The target was a DUF1840 domain-containing protein from Burkholderiaceae.

Target sequence: MFTRVIEKEPIMLITFQSTASPDVVMLRDLAQYLLGLVGKRLGERGVIRRDELPGAIGRLEAAISEDVTAQAALEALHRSPGNQRESNHGLSQRAWPFLDMMREARKSDADIIWGL

Starting minibinder sequence: SSSFLAYLRITYSDLKEIFERAKREGDEEYIEEALEQLLLFFPYVQAYARRLRRGGGGSFSFSSFLEDPQFRNLLRDLREIRRYYLRRRRRRQ

All structures and changes in binding were predicted by computation, and none was confirmed by measurement.

## Mutant 1

Binder tyrosine 7 was mutated to alanine and aspartate 14 to lysine. Tyr7 had hydrogen-bonded to the backbone of target Val25 and rested against Pro97, while Asp14 had formed a salt bridge with target Arg94. With these mutations, the binder was predicted to rank far below the starting design, which remained the incumbent. No reliable binding pose emerged. Removing the ring and placing a positive charge beside Arg94 could both have contributed.

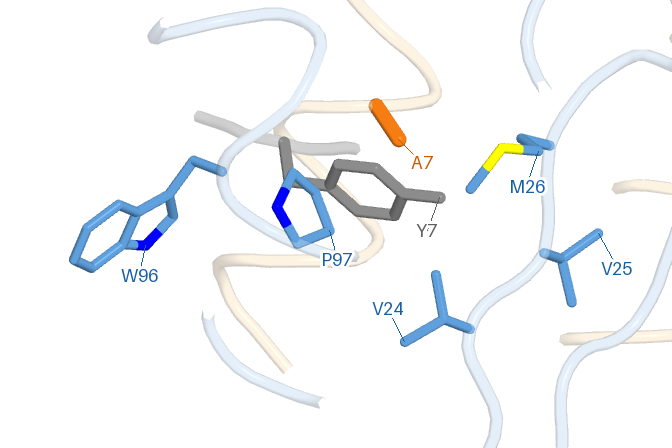
Binder tyrosine 7 (gray) to alanine (orange), with target Val25, Trp96 and Pro97 in blue. The close-ups each come from a single predicted structure, whose polar contacts are dashed; the text counts only contacts that most of the models share.

## Mutant 2

Binder phenylalanine 4 was changed to methionine and phenylalanine 41 to tyrosine. Phe4 had grazed target Trp96, and Phe41 had no steady partner. This variant was predicted to bind better and became the incumbent. Met4 lay against target Trp96 and Pro97, and Tyr41 against Leu13. Binder Tyr7 also reached target Arg94, although binder Glu33 lost its hydrogen bond to target Ile11. Added nonpolar contact probably helped, but neither mutation could be credited alone.

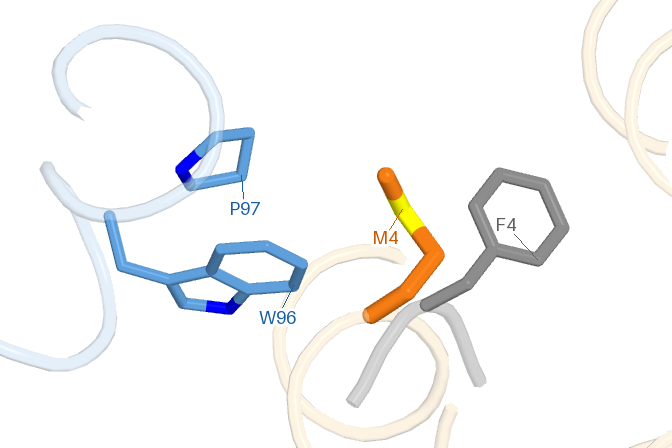
Binder phenylalanine 4 to methionine, beside target Trp96 and Pro97.

## Mutant 3

Binder glutamate 33, which lay against target Ile11, was mutated to alanine, and tyrosine 48, which had no lasting contact, to histidine. Once both were in the sequence, predicted affinity was far lower, and the incumbent stood. The complex could not be modelled confidently, but alanine may have been too short to cover Ile11.

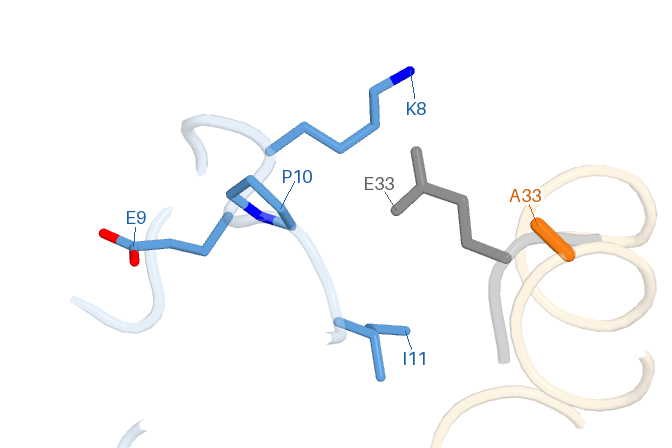
Binder glutamate 33 to alanine, overlaid on the incumbent's pose near target Pro10 and Ile11.

## Mutant 4

Binder alanine 6 was changed to serine and tyrosine 30 to arginine. Ala6 had brushed target Gln93; Tyr30 had contacted target Lys8 and Ile11 and hydrogen-bonded to the Glu9 backbone. With this pair, the binder ranked alongside the incumbent in predicted binding and was not adopted. Both new residues kept the old contacts, and binder Gln37 gained packing against target Leu13. Arginine's long chain and polar tip apparently substituted for tyrosine's ring and hydroxyl.

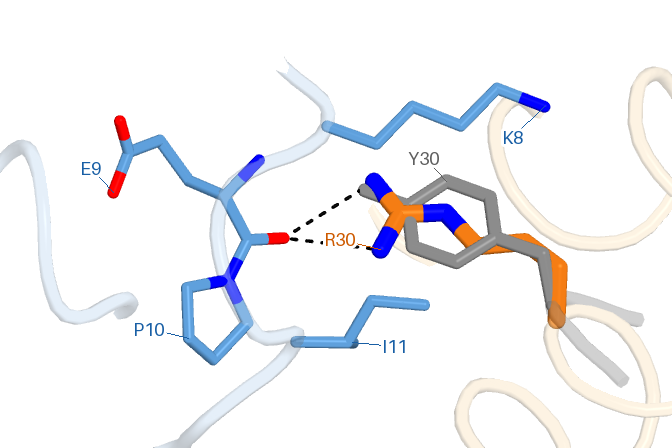
Binder tyrosine 30 to arginine, beside target Lys8, Glu9 and Ile11.

## Mutant 5

Binder leucine 15, seated against target Leu13 and Leu27, was mutated to alanine, and tyrosine 48, without a steady partner, to lysine. The variant was expected to bind far worse than the incumbent and was discarded. Its pose was uncertain, though shortening Leu15 plausibly left a gap over the target's hydrophobic strand residues.

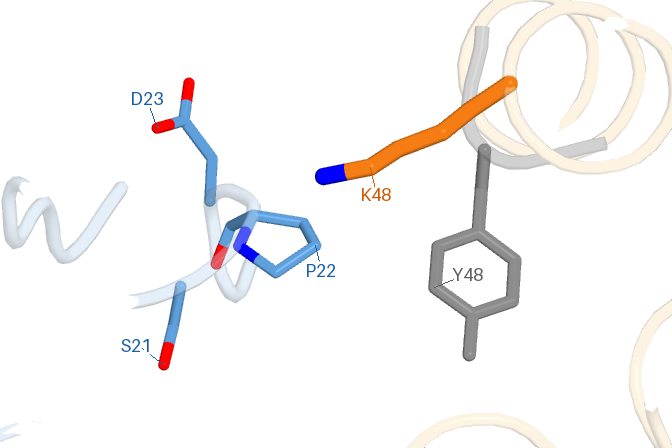
Binder tyrosine 48 to lysine, overlaid on the incumbent's pose near target Pro22 and Asp23.

## Mutant 6

This binder combined serine 3 to threonine, alanine 6 to glutamate, tyrosine 7 to tryptophan and glutamate 33 to tyrosine. On the target, Ser3 had contacted and hydrogen-bonded to Trp96, Ala6 had skimmed Gln93, Tyr7 had engaged Val25, Arg94 and Pro97, and Glu33 had met Ile11. Once these were introduced, computed affinity fell far below that of the incumbent, which was kept. No dependable complex resulted. The larger rings may have crowded the interface, although no single cause was isolated.

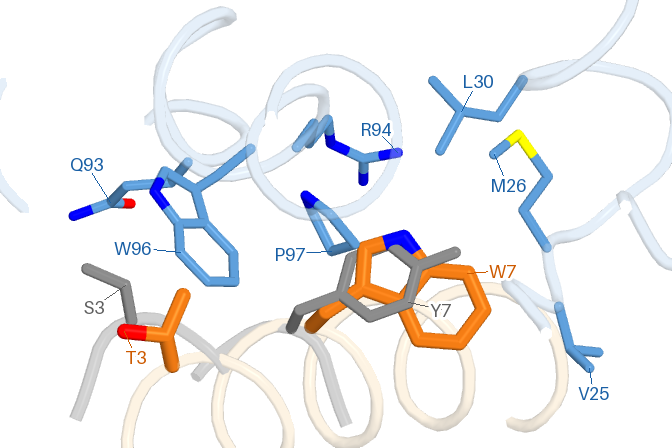
Binder tyrosine 7 to tryptophan and serine 3 to threonine, near target Val25, Trp96 and Pro97.

## Mutant 7

Binder leucine 15 was changed to glutamine and alanine 34 to valine. Leu15 had covered target Leu13 and Leu27, whereas Ala34 had only just reached Ile11. With both mutations, the binder was predicted to rank far below the incumbent and was dropped. It could not be placed reliably. A polar amide among leucines may have been costly, as may a branched valine within the second helix.

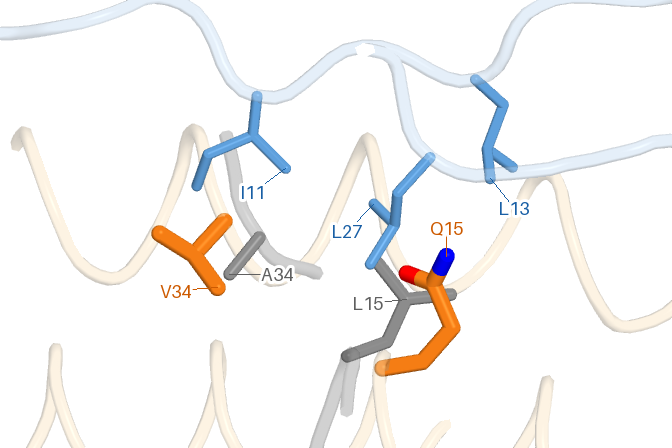
Binder leucine 15 to glutamine and alanine 34 to valine, overlaid on the incumbent's pose near target Ile11, Leu13 and Leu27.

## Mutant 8

The binder mutations were serine 3 to tyrosine, aspartate 14 to leucine, tyrosine 30 to histidine and tyrosine 44 to isoleucine. On the target, Ser3 had met Trp96, Asp14 had engaged Leu27 and Arg94, and Tyr30 had lain along Lys8, Glu9 and Ile11. Tyr44 had hydrogen-bonded to the target's Asp23 backbone and rested on Val25. This variant bound far worse in the prediction, leaving the incumbent in place. No trustworthy pose was found, perhaps because leucine could not preserve the salt bridge, nor isoleucine the hydrogen bond.

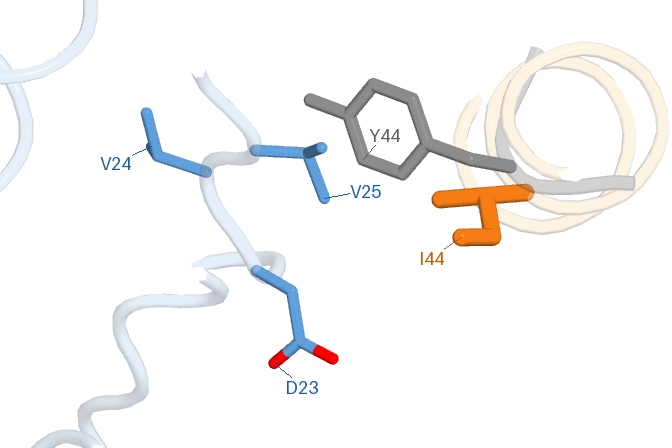
Binder tyrosine 44 to isoleucine, overlaid on the incumbent's pose near target Asp23 and Val25.

## Mutant 9

Binder methionine 4, against target Trp96 and Pro97, was mutated to leucine, and leucine 15, against target Leu13 and Leu27, to threonine. Once both were present, predicted affinity dropped sharply, and the incumbent was retained. The binding geometry was unresolved. The result fitted a need for a large nonpolar residue at position 15, although Leu4 may have contributed.

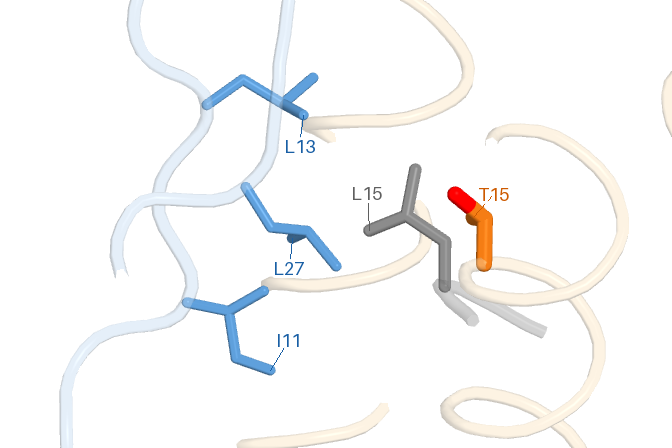
Binder leucine 15 to threonine, overlaid on the incumbent's pose near target Leu13 and Leu27.

## Mutant 10

This binder carried isoleucine 10 to aspartate, glutamate 33 to aspartate, alanine 34 to proline and tyrosine 44 to valine. Ile10 had nestled among target His89, Gln93 and Arg94. Glu33 and, faintly, Ala34 had touched target Ile11, and Tyr44 had engaged target Asp23 and Val25. With these mutations, the binder ranked far below the incumbent in predicted binding and was set aside. Its placement was unreliable. Proline probably disturbed the second helix, and aspartate would have been a poor substitute for the nonpolar Ile10.

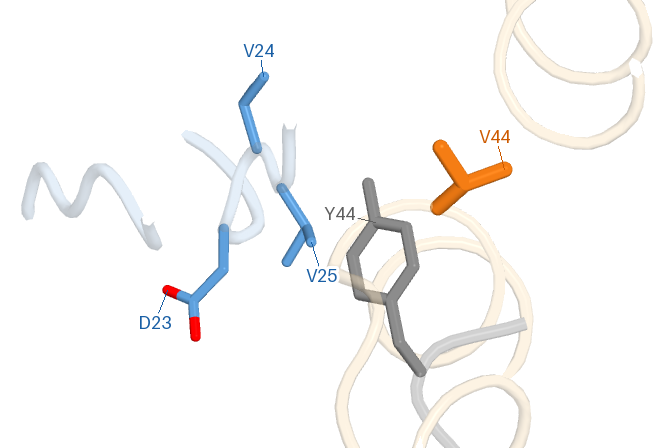
Binder tyrosine 44 to valine, overlaid on the incumbent's pose near target Asp23 and Val25.

## Mutant 11

Binder tyrosine 7 was changed to glycine and tyrosine 41 back to phenylalanine. Tyr7 had engaged target Val25, Arg94 and Pro97, and Tyr41 had rested on Leu13. The variant was predicted to bind worse than the incumbent and was not kept. Both new residues made only glancing contact, and the pose shifted. Binder Thr11 and Glu33 gained hydrogen bonds to the target backbone, but binder Tyr30 and Gln37 lost theirs, and Met4 left target Trp96. The tyrosines thus seemed to help position the binder.

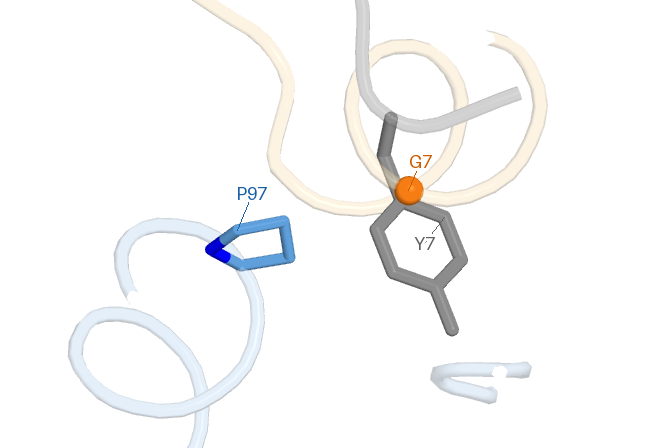
Binder tyrosine 7 to glycine near target Pro97, with the incumbent overlaid on the new pose.

## Mutant 12

Binder alanine 34, at the edge of target Ile11, was mutated to glycine, and arginine 51, against target Pro22, to lysine. Once these were in the sequence, expected affinity was far lower, so the incumbent stayed. There was no credible pose, and the modest original contacts did not explain so large a loss. Glycine may have loosened the helix.

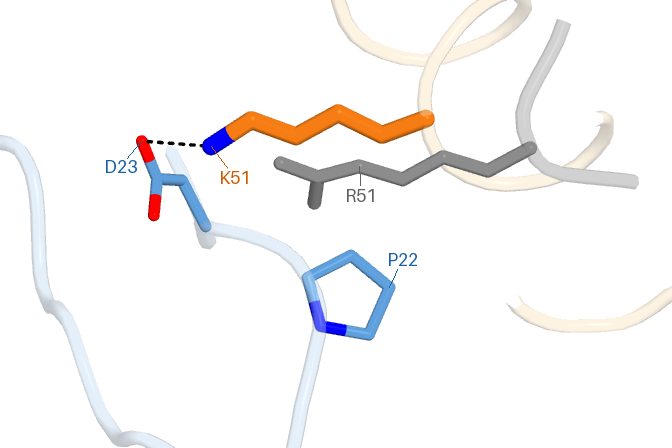
Binder arginine 51 to lysine, beside target Pro22 and Asp23.

## Mutant 13

Binder tyrosine 7 was changed to leucine and glutamate 33 to serine. Tyr7 had bonded to the target's Val25 backbone and lain against Arg94 and Pro97; Glu33 had covered target Ile11. With this pair, the binder was predicted to rank far below the incumbent and was discarded. Leu7 retained only Pro97, and Ser33 scarcely reached Ile11. Binder Ser3 gained target Pro97, but Met4 lost target Trp96 and Tyr30 its bond to target Glu9. The smaller side chains apparently loosened both helices' hold on the target.

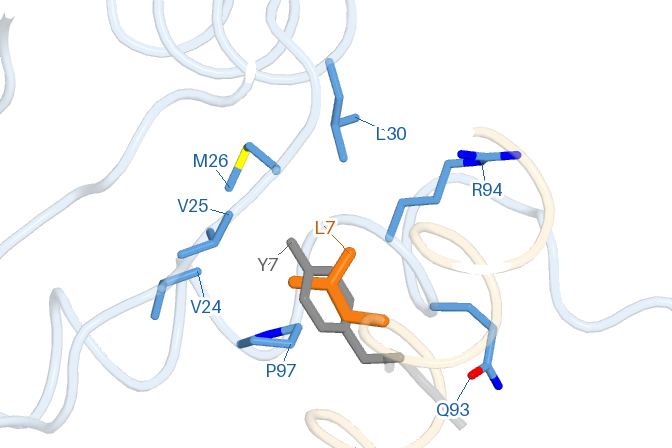
Binder tyrosine 7 to leucine, near target Val25, Arg94 and Pro97.

## Mutant 14

The binder received serine 3 to glutamine, alanine 6 to serine, serine 13 to glutamate and tyrosine 30 to arginine. On the target, Ser3 had met Trp96 through packing and a backbone hydrogen bond, Ala6 had brushed Gln93, and Tyr30 had engaged Lys8, Glu9 and Ile11; Ser13 had no regular partner. This variant was predicted to bind better and became the incumbent.

Gln3 both lay against and hydrogen-bonded to target Trp96. Ser6 and Glu13 grazed target Gln93 and His89, respectively, and Arg30 kept the Glu9 bond and Ile11 contact. Because Ser6 and Arg30 together had been neutral, the gain probably involved Gln3, Glu13 or both.

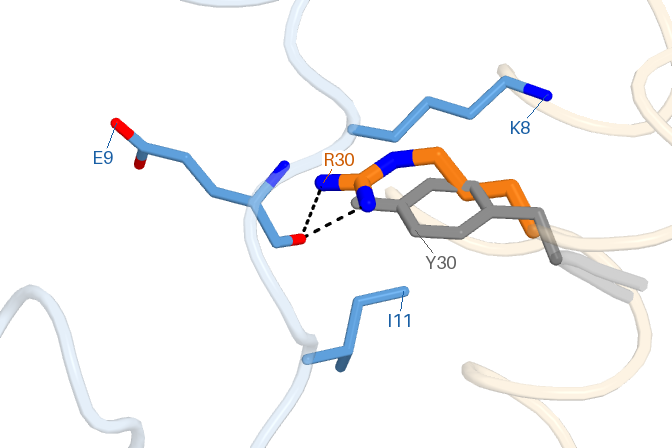
Binder tyrosine 30 to arginine, with target Lys8, Glu9 and Ile11.

## Mutant 15

Binder tyrosine 7, which engaged target Val25, Arg94 and Pro97, was mutated to phenylalanine, and leucine 15, which covered target Leu13 and Leu27, to alanine. Once both were introduced, modelled affinity was far lower, and the incumbent held. The pose was undetermined. Phenylalanine lacked the hydroxyl for the Val25 bond, but Ala15, already part of a large predicted loss, might have sufficed alone.

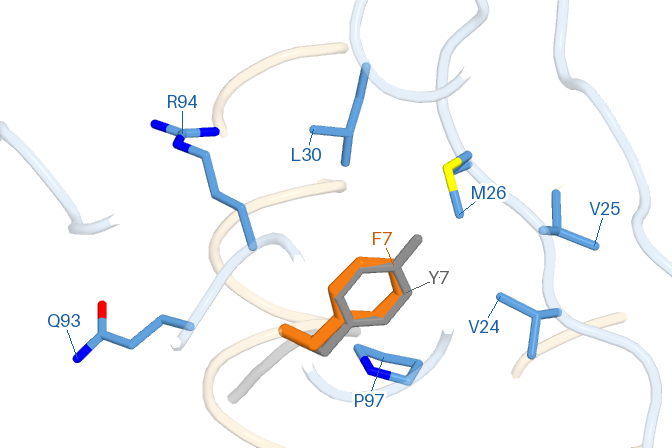
Binder tyrosine 7 to phenylalanine, near target Val25, Arg94 and Pro97.

## Mutant 16

Binder isoleucine 18, against target Ile11, was changed to methionine, and proline 43, which had no steady target contact, to alanine. With these mutations, the binder was predicted to rank above the incumbent and replaced it. Met18 spanned target Ile11 and Leu27, while Ala43 still lacked a partner. Binder Asp14 gained contact with target Leu27, and binder Glu33 with target Pro10 and the Ile11 backbone. Methionine's reach, a more regular second helix without proline, or both could have explained the gain.

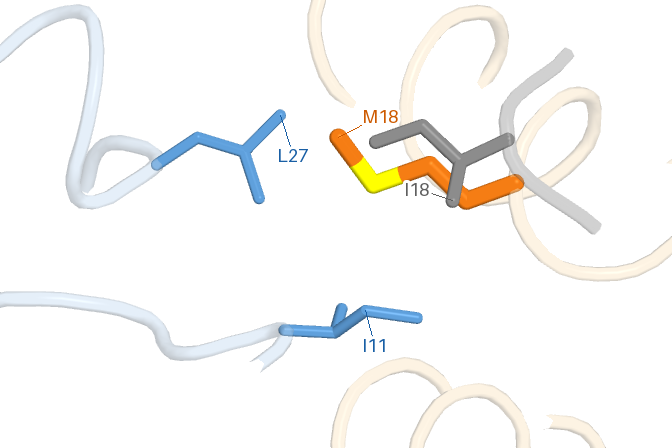
Binder isoleucine 18 to methionine, beside target Ile11 and Leu27.

## Mutant 17

Binder aspartate 14 was mutated to glutamate and isoleucine 31 to valine. Asp14 had touched target Leu27 and paired with Arg94; Ile31 had made no lasting contact. The variant was expected to bind about as well as the incumbent, which was retained. Glu14 preserved both interactions, although binder Ile10 lost contact with target Arg94. Position 14 apparently tolerated extra length when its charge was conserved.

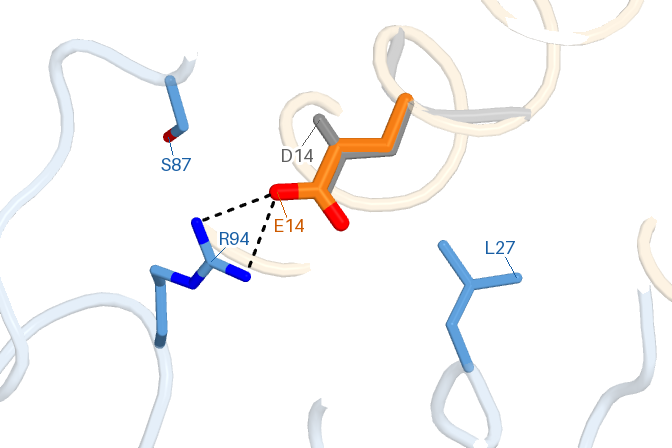
Binder aspartate 14 to glutamate, near target Leu27 and Arg94.

## Mutant 18

This binder combined tyrosine 7 to alanine, isoleucine 10 to glycine, arginine 30 to tyrosine and glutamate 33 to glutamine. Tyr7 had engaged target Val25, Arg94 and Pro97, and Ile10 target His89, Gln93 and Arg94. Arg30 and Glu33 had lined the target loop from Lys8 to Ile11, with Arg30 near the like charge of Lys8. Once these mutations were in place, predicted affinity was lower, and the incumbent stood.

Ala7 kept only Pro97 and Gly10 had no steady contact, whereas Tyr30 and Gln33 maintained the hydrogen bonds to the loop. Binder Ser6 and Tyr41 gained packing against target Gln93 and Val25, respectively. The loss therefore probably arose at positions 7 and 10.

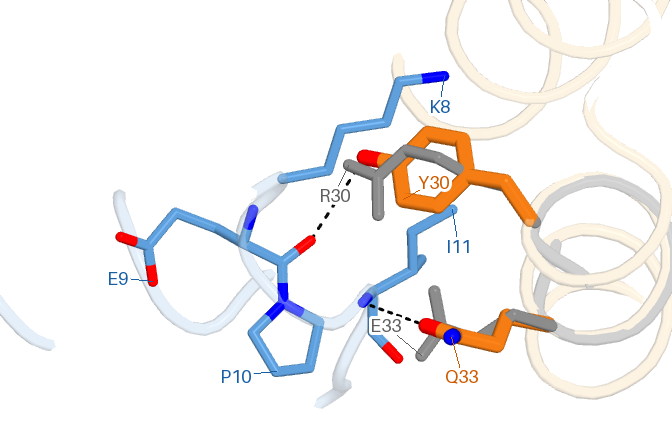
Binder arginine 30 to tyrosine and glutamate 33 to glutamine, along target Lys8 to Ile11.

## Mutant 19

Binder methionine 18, spanning target Ile11 and Leu27, was returned to isoleucine, and leucine 40, which skimmed target Leu13, was changed to proline. With this pair, the binder ranked below the incumbent in predicted binding and was not adopted. Ile18 reached only Ile11, and Pro40 had no stable partner. Binder Glu33 lost target Pro10, while binder Gln37 gained packing against target Leu13. Shorter reach and a proline within the helix were both plausible causes.

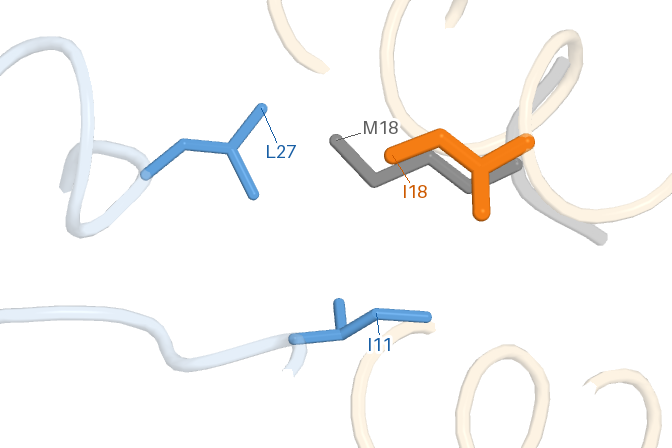
Binder methionine 18 to isoleucine, beside target Ile11 and Leu27.

## The final design and the target's preferences

Mutant 16 was the best design overall and was predicted to bind far better than the start. It had accumulated Gln3, Met4, Ser6, Glu13, Met18, Arg30, Tyr41 and Ala43.

Final sequence: SSQMLSYLRITYEDLKEMFERAKREGDEERIEEALEQLLLYFAYVQAYARRLRRGGGGSFSFSSFLEDPQFRNLLRDLREIRRYYLRRRRRRQ

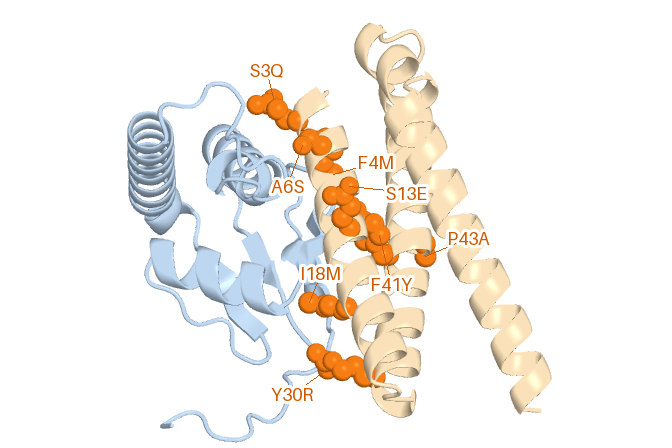
The final complex, with the target in pale blue, the binder in pale orange and side chains differing from the start as orange spheres.

On the binder's first helix, the predictions favored Gln3 and Met4 against target Trp96, a tyrosine at position 7 linking the target's Val25 backbone to Pro97, and nonpolar Ile10 beside target His89, Gln93 and Arg94. Either acidic residue at position 14 paired with target Arg94, while large hydrophobic residues, Leu15 and Met18, covered the patch around target Leu27 and Ile11.

Further along, binder Glu25 and Asp27 formed salt bridges with target Lys8, though neither was varied. The target's Glu9 to Ile11 loop appeared to suit long side chains able both to pack and to hydrogen-bond with its backbone: arginine or tyrosine at position 30, and glutamate at 33. Binder Gln37 and Tyr41 met target Leu13, Tyr44 engaged target Asp23 and Val25, and Tyr48 and Arg51 rested on target Pro22.

The predictions disfavored designs that replaced Tyr7, Ile10 or Tyr44, made position 15 small or polar, removed the negative charge at 14, shortened Glu33, altered Ala34 or placed proline in the second helix. Because mutations always came in combinations, each of these preferences remained an inference.